The target was an avidin family protein with this sequence: MSIYVSTSSAHVVLERWSIREAGNGQRHFVGFSILDCDGRVSTPIRSFDPVARTGTTASGSTYQLVGRAGHDKDAEYVWSHAAKAWNIETWKDVTQDLVPDWRQGLAVDKPVQDD

The starting binder was a nanobody, numbered sequentially along its chain like the target: DVQLVESGGGLVQAGGSLRLSCAASGFTFSDYSMYWGRQAPGKGREWVSGISSDGGRAAYASSVKGRFTISRDNAKNTLYLQMNNLKPEDTALYYCVKKDPYYRPGVDFLLYLPYWGQGTQVTVSS

All structures and binding effects described here were computed rather than measured.

## F109W

F109W lowered the predicted affinity. In the starting design, Phe109 of CDR3 formed a backbone hydrogen bond with target Val41 and lay against the target's helical residues His81, Ala82, Ala85 and Trp86. Tryptophan kept all of these except His81. Binder Asp31 and Leu111 also lost contact with target Tyr77, although Pro101 gained it. The larger ring may have disturbed the fit along the helix, and the edit was not retained.

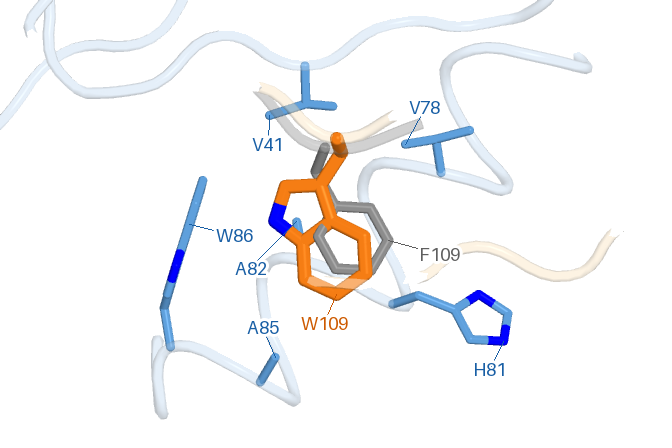
F109W with target Val41, Val78, His81, Ala82, Ala85 and Trp86, showing the old side chain in gray, the new one in orange and target residues in blue. Each close-up shows one of several predicted models, with close polar atoms joined by dashes; only those that persist from model to model count as bonds in the text.

## G106K

With G106K installed, the nanobody was predicted to be an inferior binder. Gly106 of CDR3 had only grazed target Thr43 and Ser59. Lysine found no stable partner, and binder Phe109 lost its contact with target Ala85. Glycine may permit a loop shape that residues with side chains adopt less easily. The baseline was unchanged.

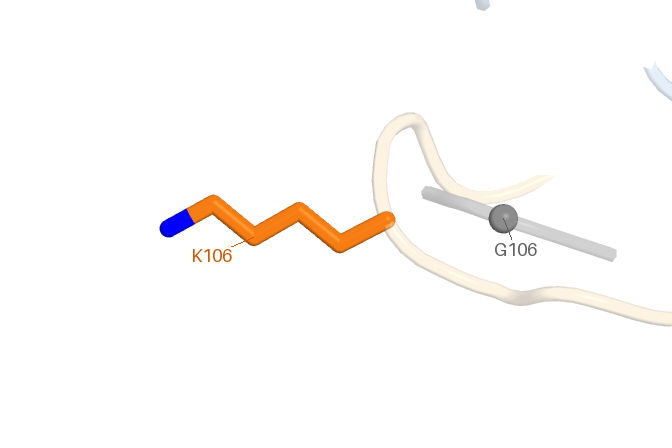
G106K, with the old binder laid onto the new pose and no target residue near enough to be drawn.

## Y32R + F109W

In the Y32R + F109W variant, the modelled interaction was strengthened. In CDR1, Arg32 gave up the tyrosine's hydrogen bond to target Tyr77 but stayed against that ring and formed a salt bridge with target Asp38. The binder repositioned, leaving Trp109 only brushing target Thr7 and Thr43. Binder Pro101 gained contacts with target Tyr77 and Val78, while Asp108 lost its salt bridge to target Arg40.

Because F109W alone had been unfavorable, the gain probably depended on Arg32, either by itself or in combination with the tryptophan. This variant became the baseline.

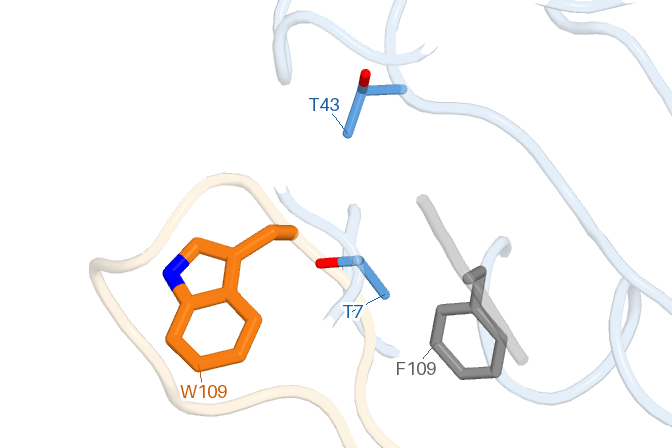
F109W with target Thr7 and Thr43, with the old binder laid onto the new pose.

## S30G + R57G

S30G + R57G reduced the computed affinity. Gly30 in CDR1 preserved the backbone hydrogen bond to target Lys73. In CDR2, Arg57 had paired with target Glu15 and rested on target Phe32, despite the nearby positive charge of target Arg16. Glycine supplied neither contact, and the binder moved. Those losses were the likelier cause, although the edits were not separated. Neither was kept.

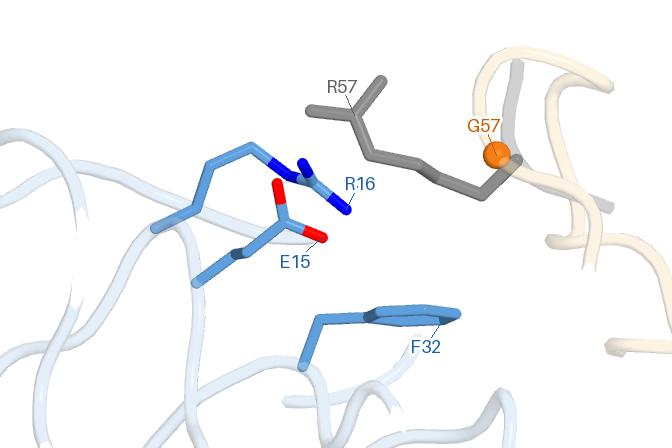
R57G with target Glu15, Arg16 and Phe32.

## P114A

With P114A installed, the nanobody was modelled as a roughly equivalent binder. Pro114 of CDR3 had no persistent target contact. Alanine, which unlike proline has a backbone amide hydrogen, formed a backbone hydrogen bond with target Ser2, and binder Asp100 gained a hydrogen bond to target Tyr77. These additions brought no clear predicted benefit, so the baseline stood.

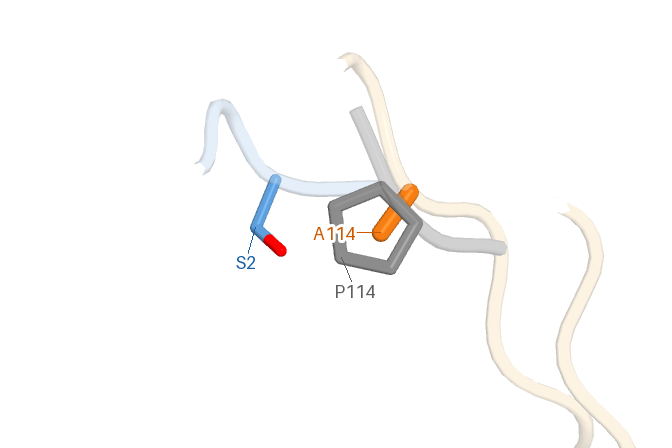
P114A with target Ser2.

## S30R + S53D

In the S30R + S53D variant, the predicted interaction was greatly weakened, and no reliable binding arrangement emerged. Ser53 of CDR2 had hydrogen-bonded to target Asp74 through both backbone and side chain, while binder Ser30 had bonded to target Lys73. Each edit would have put a charge beside a like charge on the target, making repulsion a plausible explanation. Both were discarded.

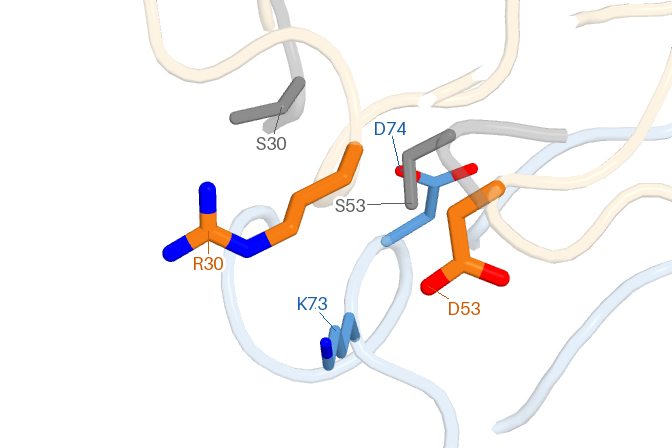
S53D and S30R with target Lys73 and Asp74.

## S33Y + S53R

S33Y + S53R sharply lowered the predicted affinity, and the complex could not be modelled with confidence. Ser33 of CDR1 had hydrogen-bonded to the target's Cys37 backbone, Asp38 and Asp74. Arginine at binder position 53 offered a charge complementary to Asp74, but both replacements were far bulkier than serine and probably did not fit this close hydrogen-bond network. The baseline was retained.

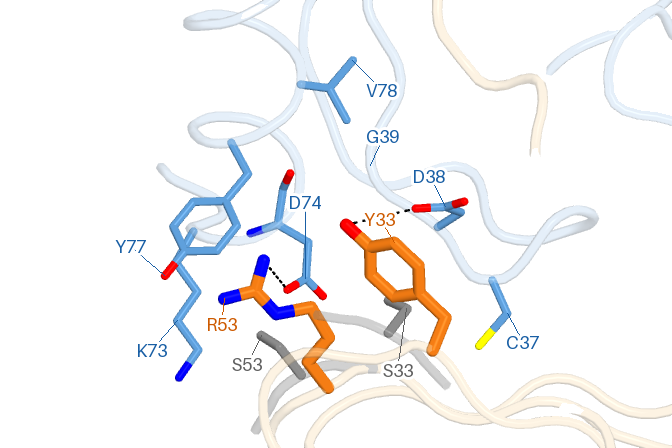
S33Y and S53R with target Cys37, Asp38, Gly39, Lys73, Asp74, Tyr77 and Val78.

## S53A + Y103R

With S53A + Y103R installed, the nanobody was predicted to be a far inferior binder, again without a dependable docked structure. Alanine removed the hydroxyl that had bonded to target Asp74, and arginine replaced a CDR3 ring that had covered target Ala85 and Trp86. Neither edit was kept. Acidic, basic and small nonpolar replacements of binder Ser53 had now all accompanied large losses. This suggested a need for its small hydroxyl side chain, although a second edit was always present.

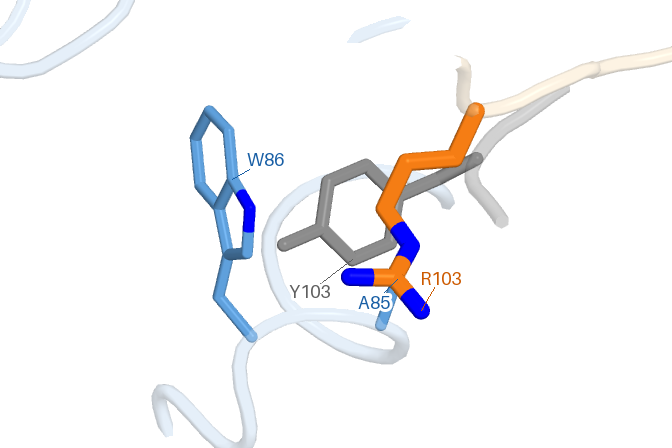
Y103R with target Ala85 and Trp86.

## S52D + K99R + P101L

In the S52D + K99R + P101L variant, the computed interaction was weakened. In CDR3, Leu101 reproduced the proline's contacts with target Tyr77, Val78 and His81, and Arg99 only skimmed target Asp36 and Asp38. Asp52 in CDR2 stayed against target Phe32 but brought a negative charge near target Asp74, and binder Ser33 lost its backbone bond to that residue. Repulsion may therefore have contributed. The baseline did not change.

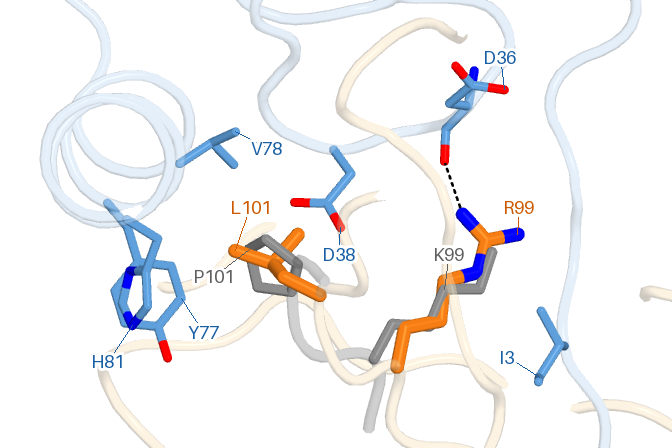
P101L and K99R with target Ile3, Asp36, Asp38, Tyr77, Val78 and His81.

## S30T

S30T left the predicted affinity about the same. Threonine maintained the hydrogen bond to target Lys73, as expected for a bond made through the backbone, and binder Asp31 regained contact with target Tyr77. The extra methyl group appeared to be tolerated but was not carried forward.

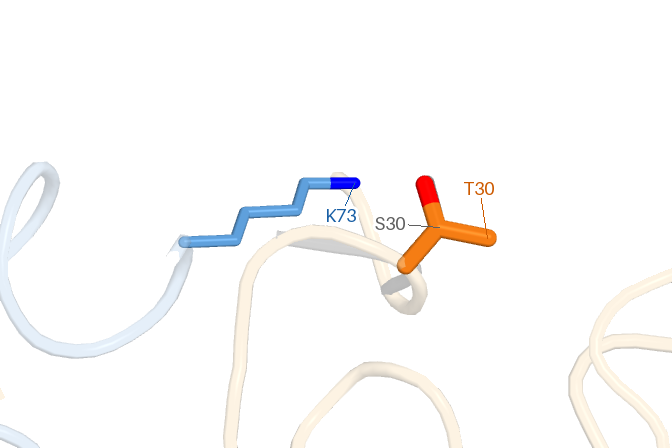
S30T with target Lys73.

## Y103G + V107S + Y112E

With Y103G + V107S + Y112E installed, the nanobody was predicted to be a superior binder. Two CDR3 contacts disappeared: Tyr103 had rested on target Ala85 and Trp86, Tyr112 had bonded to the target's Gly39 backbone, and neither replacement had a lasting partner. Ser107 made only marginal contacts, including with target Thr43 and Trp86.

The binder settled differently. Its Arg32 exchanged the salt bridge with target Asp38 for a hydrogen bond to target Tyr77, its Asp31 met the same ring, and its Asp108 came against target Arg40. CDR3 may have rearranged favorably, but the contacts did not single out a cause. All three edits entered the baseline.

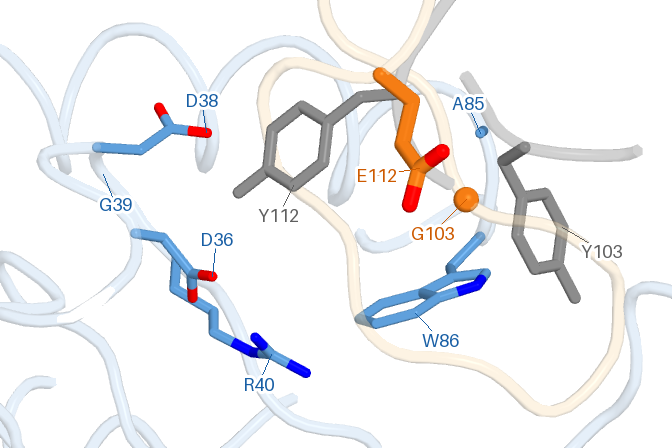
Y112E and Y103G with target Asp36, Asp38, Gly39, Arg40, Ala85 and Trp86.

## S52F + G106Y + L110G

In the S52F + G106Y + L110G variant, the modelled interaction was weakened. Binder Phe52 added target Cys37 to the existing contact with target Phe32, and Tyr106 remained as peripheral as the glycine. Gly110 in CDR3 gave up the leucine's packing against target Asp36 and Arg40. As the binder shifted, CDR1 lost its backbone bond to target Lys73 and contacts with target Tyr77, which new polar contacts apparently did not offset. The edits were dropped.

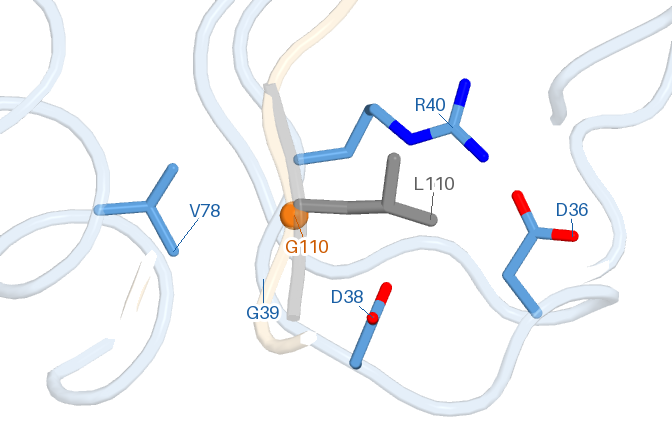
L110G with target Asp36, Asp38, Gly39, Arg40 and Val78.

## Y35K + R104L

Y35K + R104L decreased the predicted affinity. Tyr35 of CDR1 had hydrogen-bonded to the target's Cys37 backbone. Lysine instead bonded to the backbone of target Asp36 and formed a salt bridge with target Asp38, while binder Ser33 lost its bond to Cys37 and its backbone bond to target Asp74. Position 104 in CDR3 had little target contact with either residue. The salt bridge may have cost more in displaced hydrogen bonds than it returned, and the baseline stood.

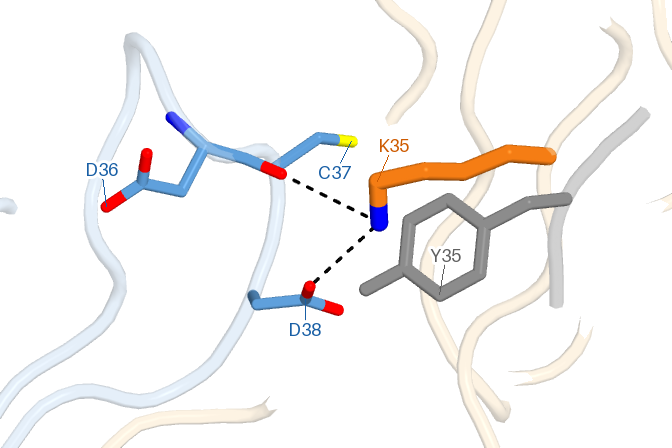
Y35K with target Asp36, Cys37 and Asp38.

## D31Y

With D31Y installed, the nanobody was computed to be an inferior binder. Asp31 of CDR1 had lain against target Tyr77, whereas tyrosine leaned on target Lys73. Binder Ser33 also lost its hydrogen bond to the target's Cys37 backbone, suggesting that the larger residue unsettled the loop. The edit was not adopted.

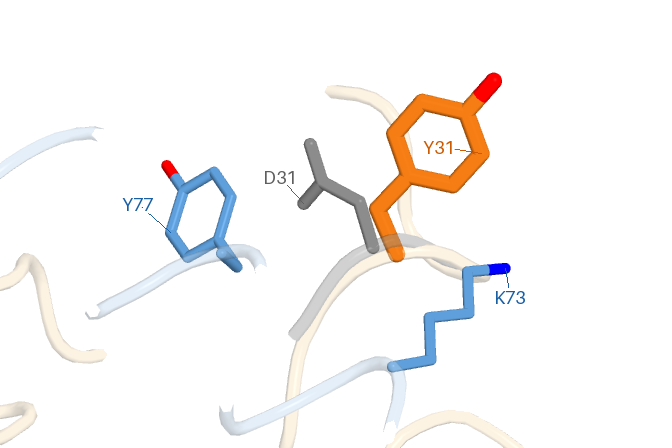
D31Y with target Lys73 and Tyr77.

## L110K

In the L110K variant, the predicted interaction was strengthened. Lysine kept the CDR3 leucine's contact with target Arg40, lost the one with target Asp36, and placed its positive charge near that of Arg40. These contacts did not explain the gain. Longer-range attraction to target Asp36 and Asp38 was possible, but no salt bridge appeared. L110K joined the baseline.

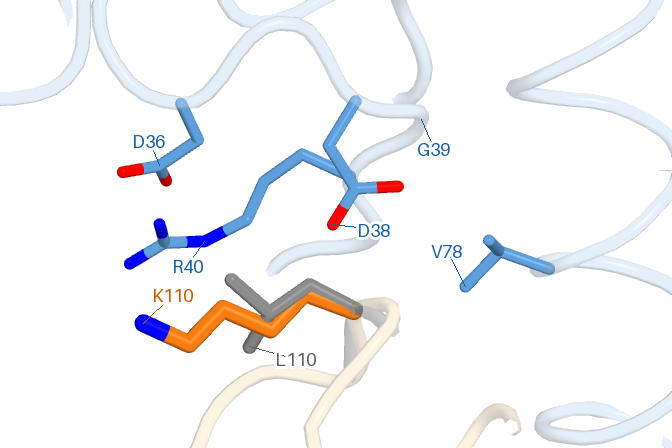
L110K with target Asp36, Asp38, Gly39, Arg40 and Val78.

## P101E + D108E

P101E + D108E greatly lowered the predicted affinity. Asp108 of CDR3 had formed a salt bridge with target Arg40, touched target Ser42, and hydrogen-bonded to the target's Thr43 backbone and Tyr63. Glutamate, one carbon longer, engaged only Thr43. Binder Glu101 stayed against target His81 but traded packing with target Tyr77 for a hydrogen bond, and binder Lys110 lost contact with Arg40. The broken Asp108 network was a likely cause, though not an isolated one. Neither edit was kept.

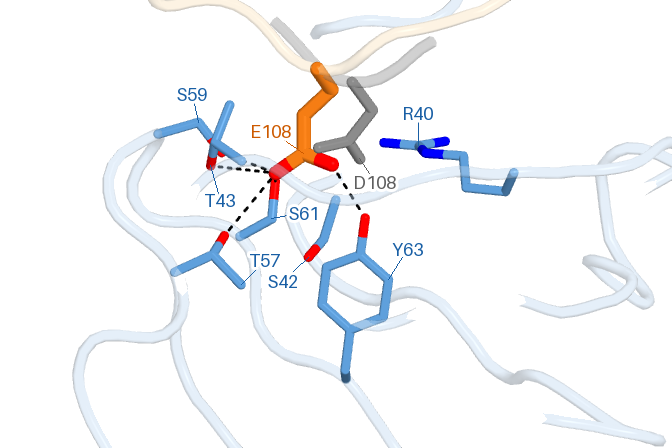
D108E with target Arg40, Ser42, Thr43, Thr57, Ser59, Ser61 and Tyr63.

## The resulting design

The best design carried Y32R + Y103G + V107S + F109W + L110K + Y112E and was predicted to bind far better than the starting nanobody. In its confidently modelled interface, Trp109 sat against the target's His81, Ala82, Ala85 and Trp86 and made the backbone bond to target Val41, as the original phenylalanine had.

Its sequence was: DVQLVESGGGLVQAGGSLRLSCAASGFTFSDRSMYWGRQAPGKGREWVSGISSDGGRAAYASSVKGRFTISRDNAKNTLYLQMNNLKPEDTALYYCVKKDPYGRPGSDWKLELPYWGQGTQVTVSS

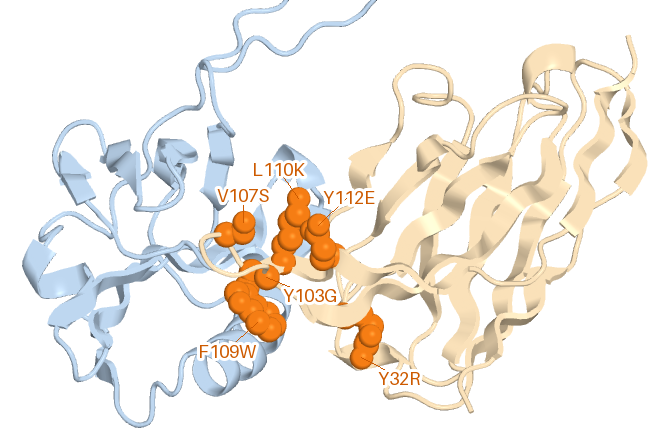
The whole final complex, with the target in pale blue, the binder in pale orange and side chains that differ from the start as orange spheres.

## What the predictions favored

At the target's Asp74 and Cys37 backbone, the predictions favored hydroxyl groups on the binder, supplied by the small Ser33 and Ser53 and by Tyr35. The target helix bearing Tyr77 to Trp86 was covered by binder Asp31, Arg32, Pro101, Leu111 and an aromatic residue at 109, where tryptophan was carried forward only alongside Arg32. The models also favored keeping a short carboxylate at binder position 108 for target Arg40, Thr43 and Tyr63, and Arg57 for target Glu15 and Phe32. Lysine outperformed leucine at binder position 110, for reasons that remained unclear.

The predictions argued against replacing binder Ser53, adding bulk at binder positions 31, 33 or 106, placing acidic side chains beside target Asp74, and lengthening binder Asp108, although much of this evidence came from combined edits. New contacts did not reliably raise the predicted affinity, and preserving the existing hydrogen-bond networks appeared to matter more.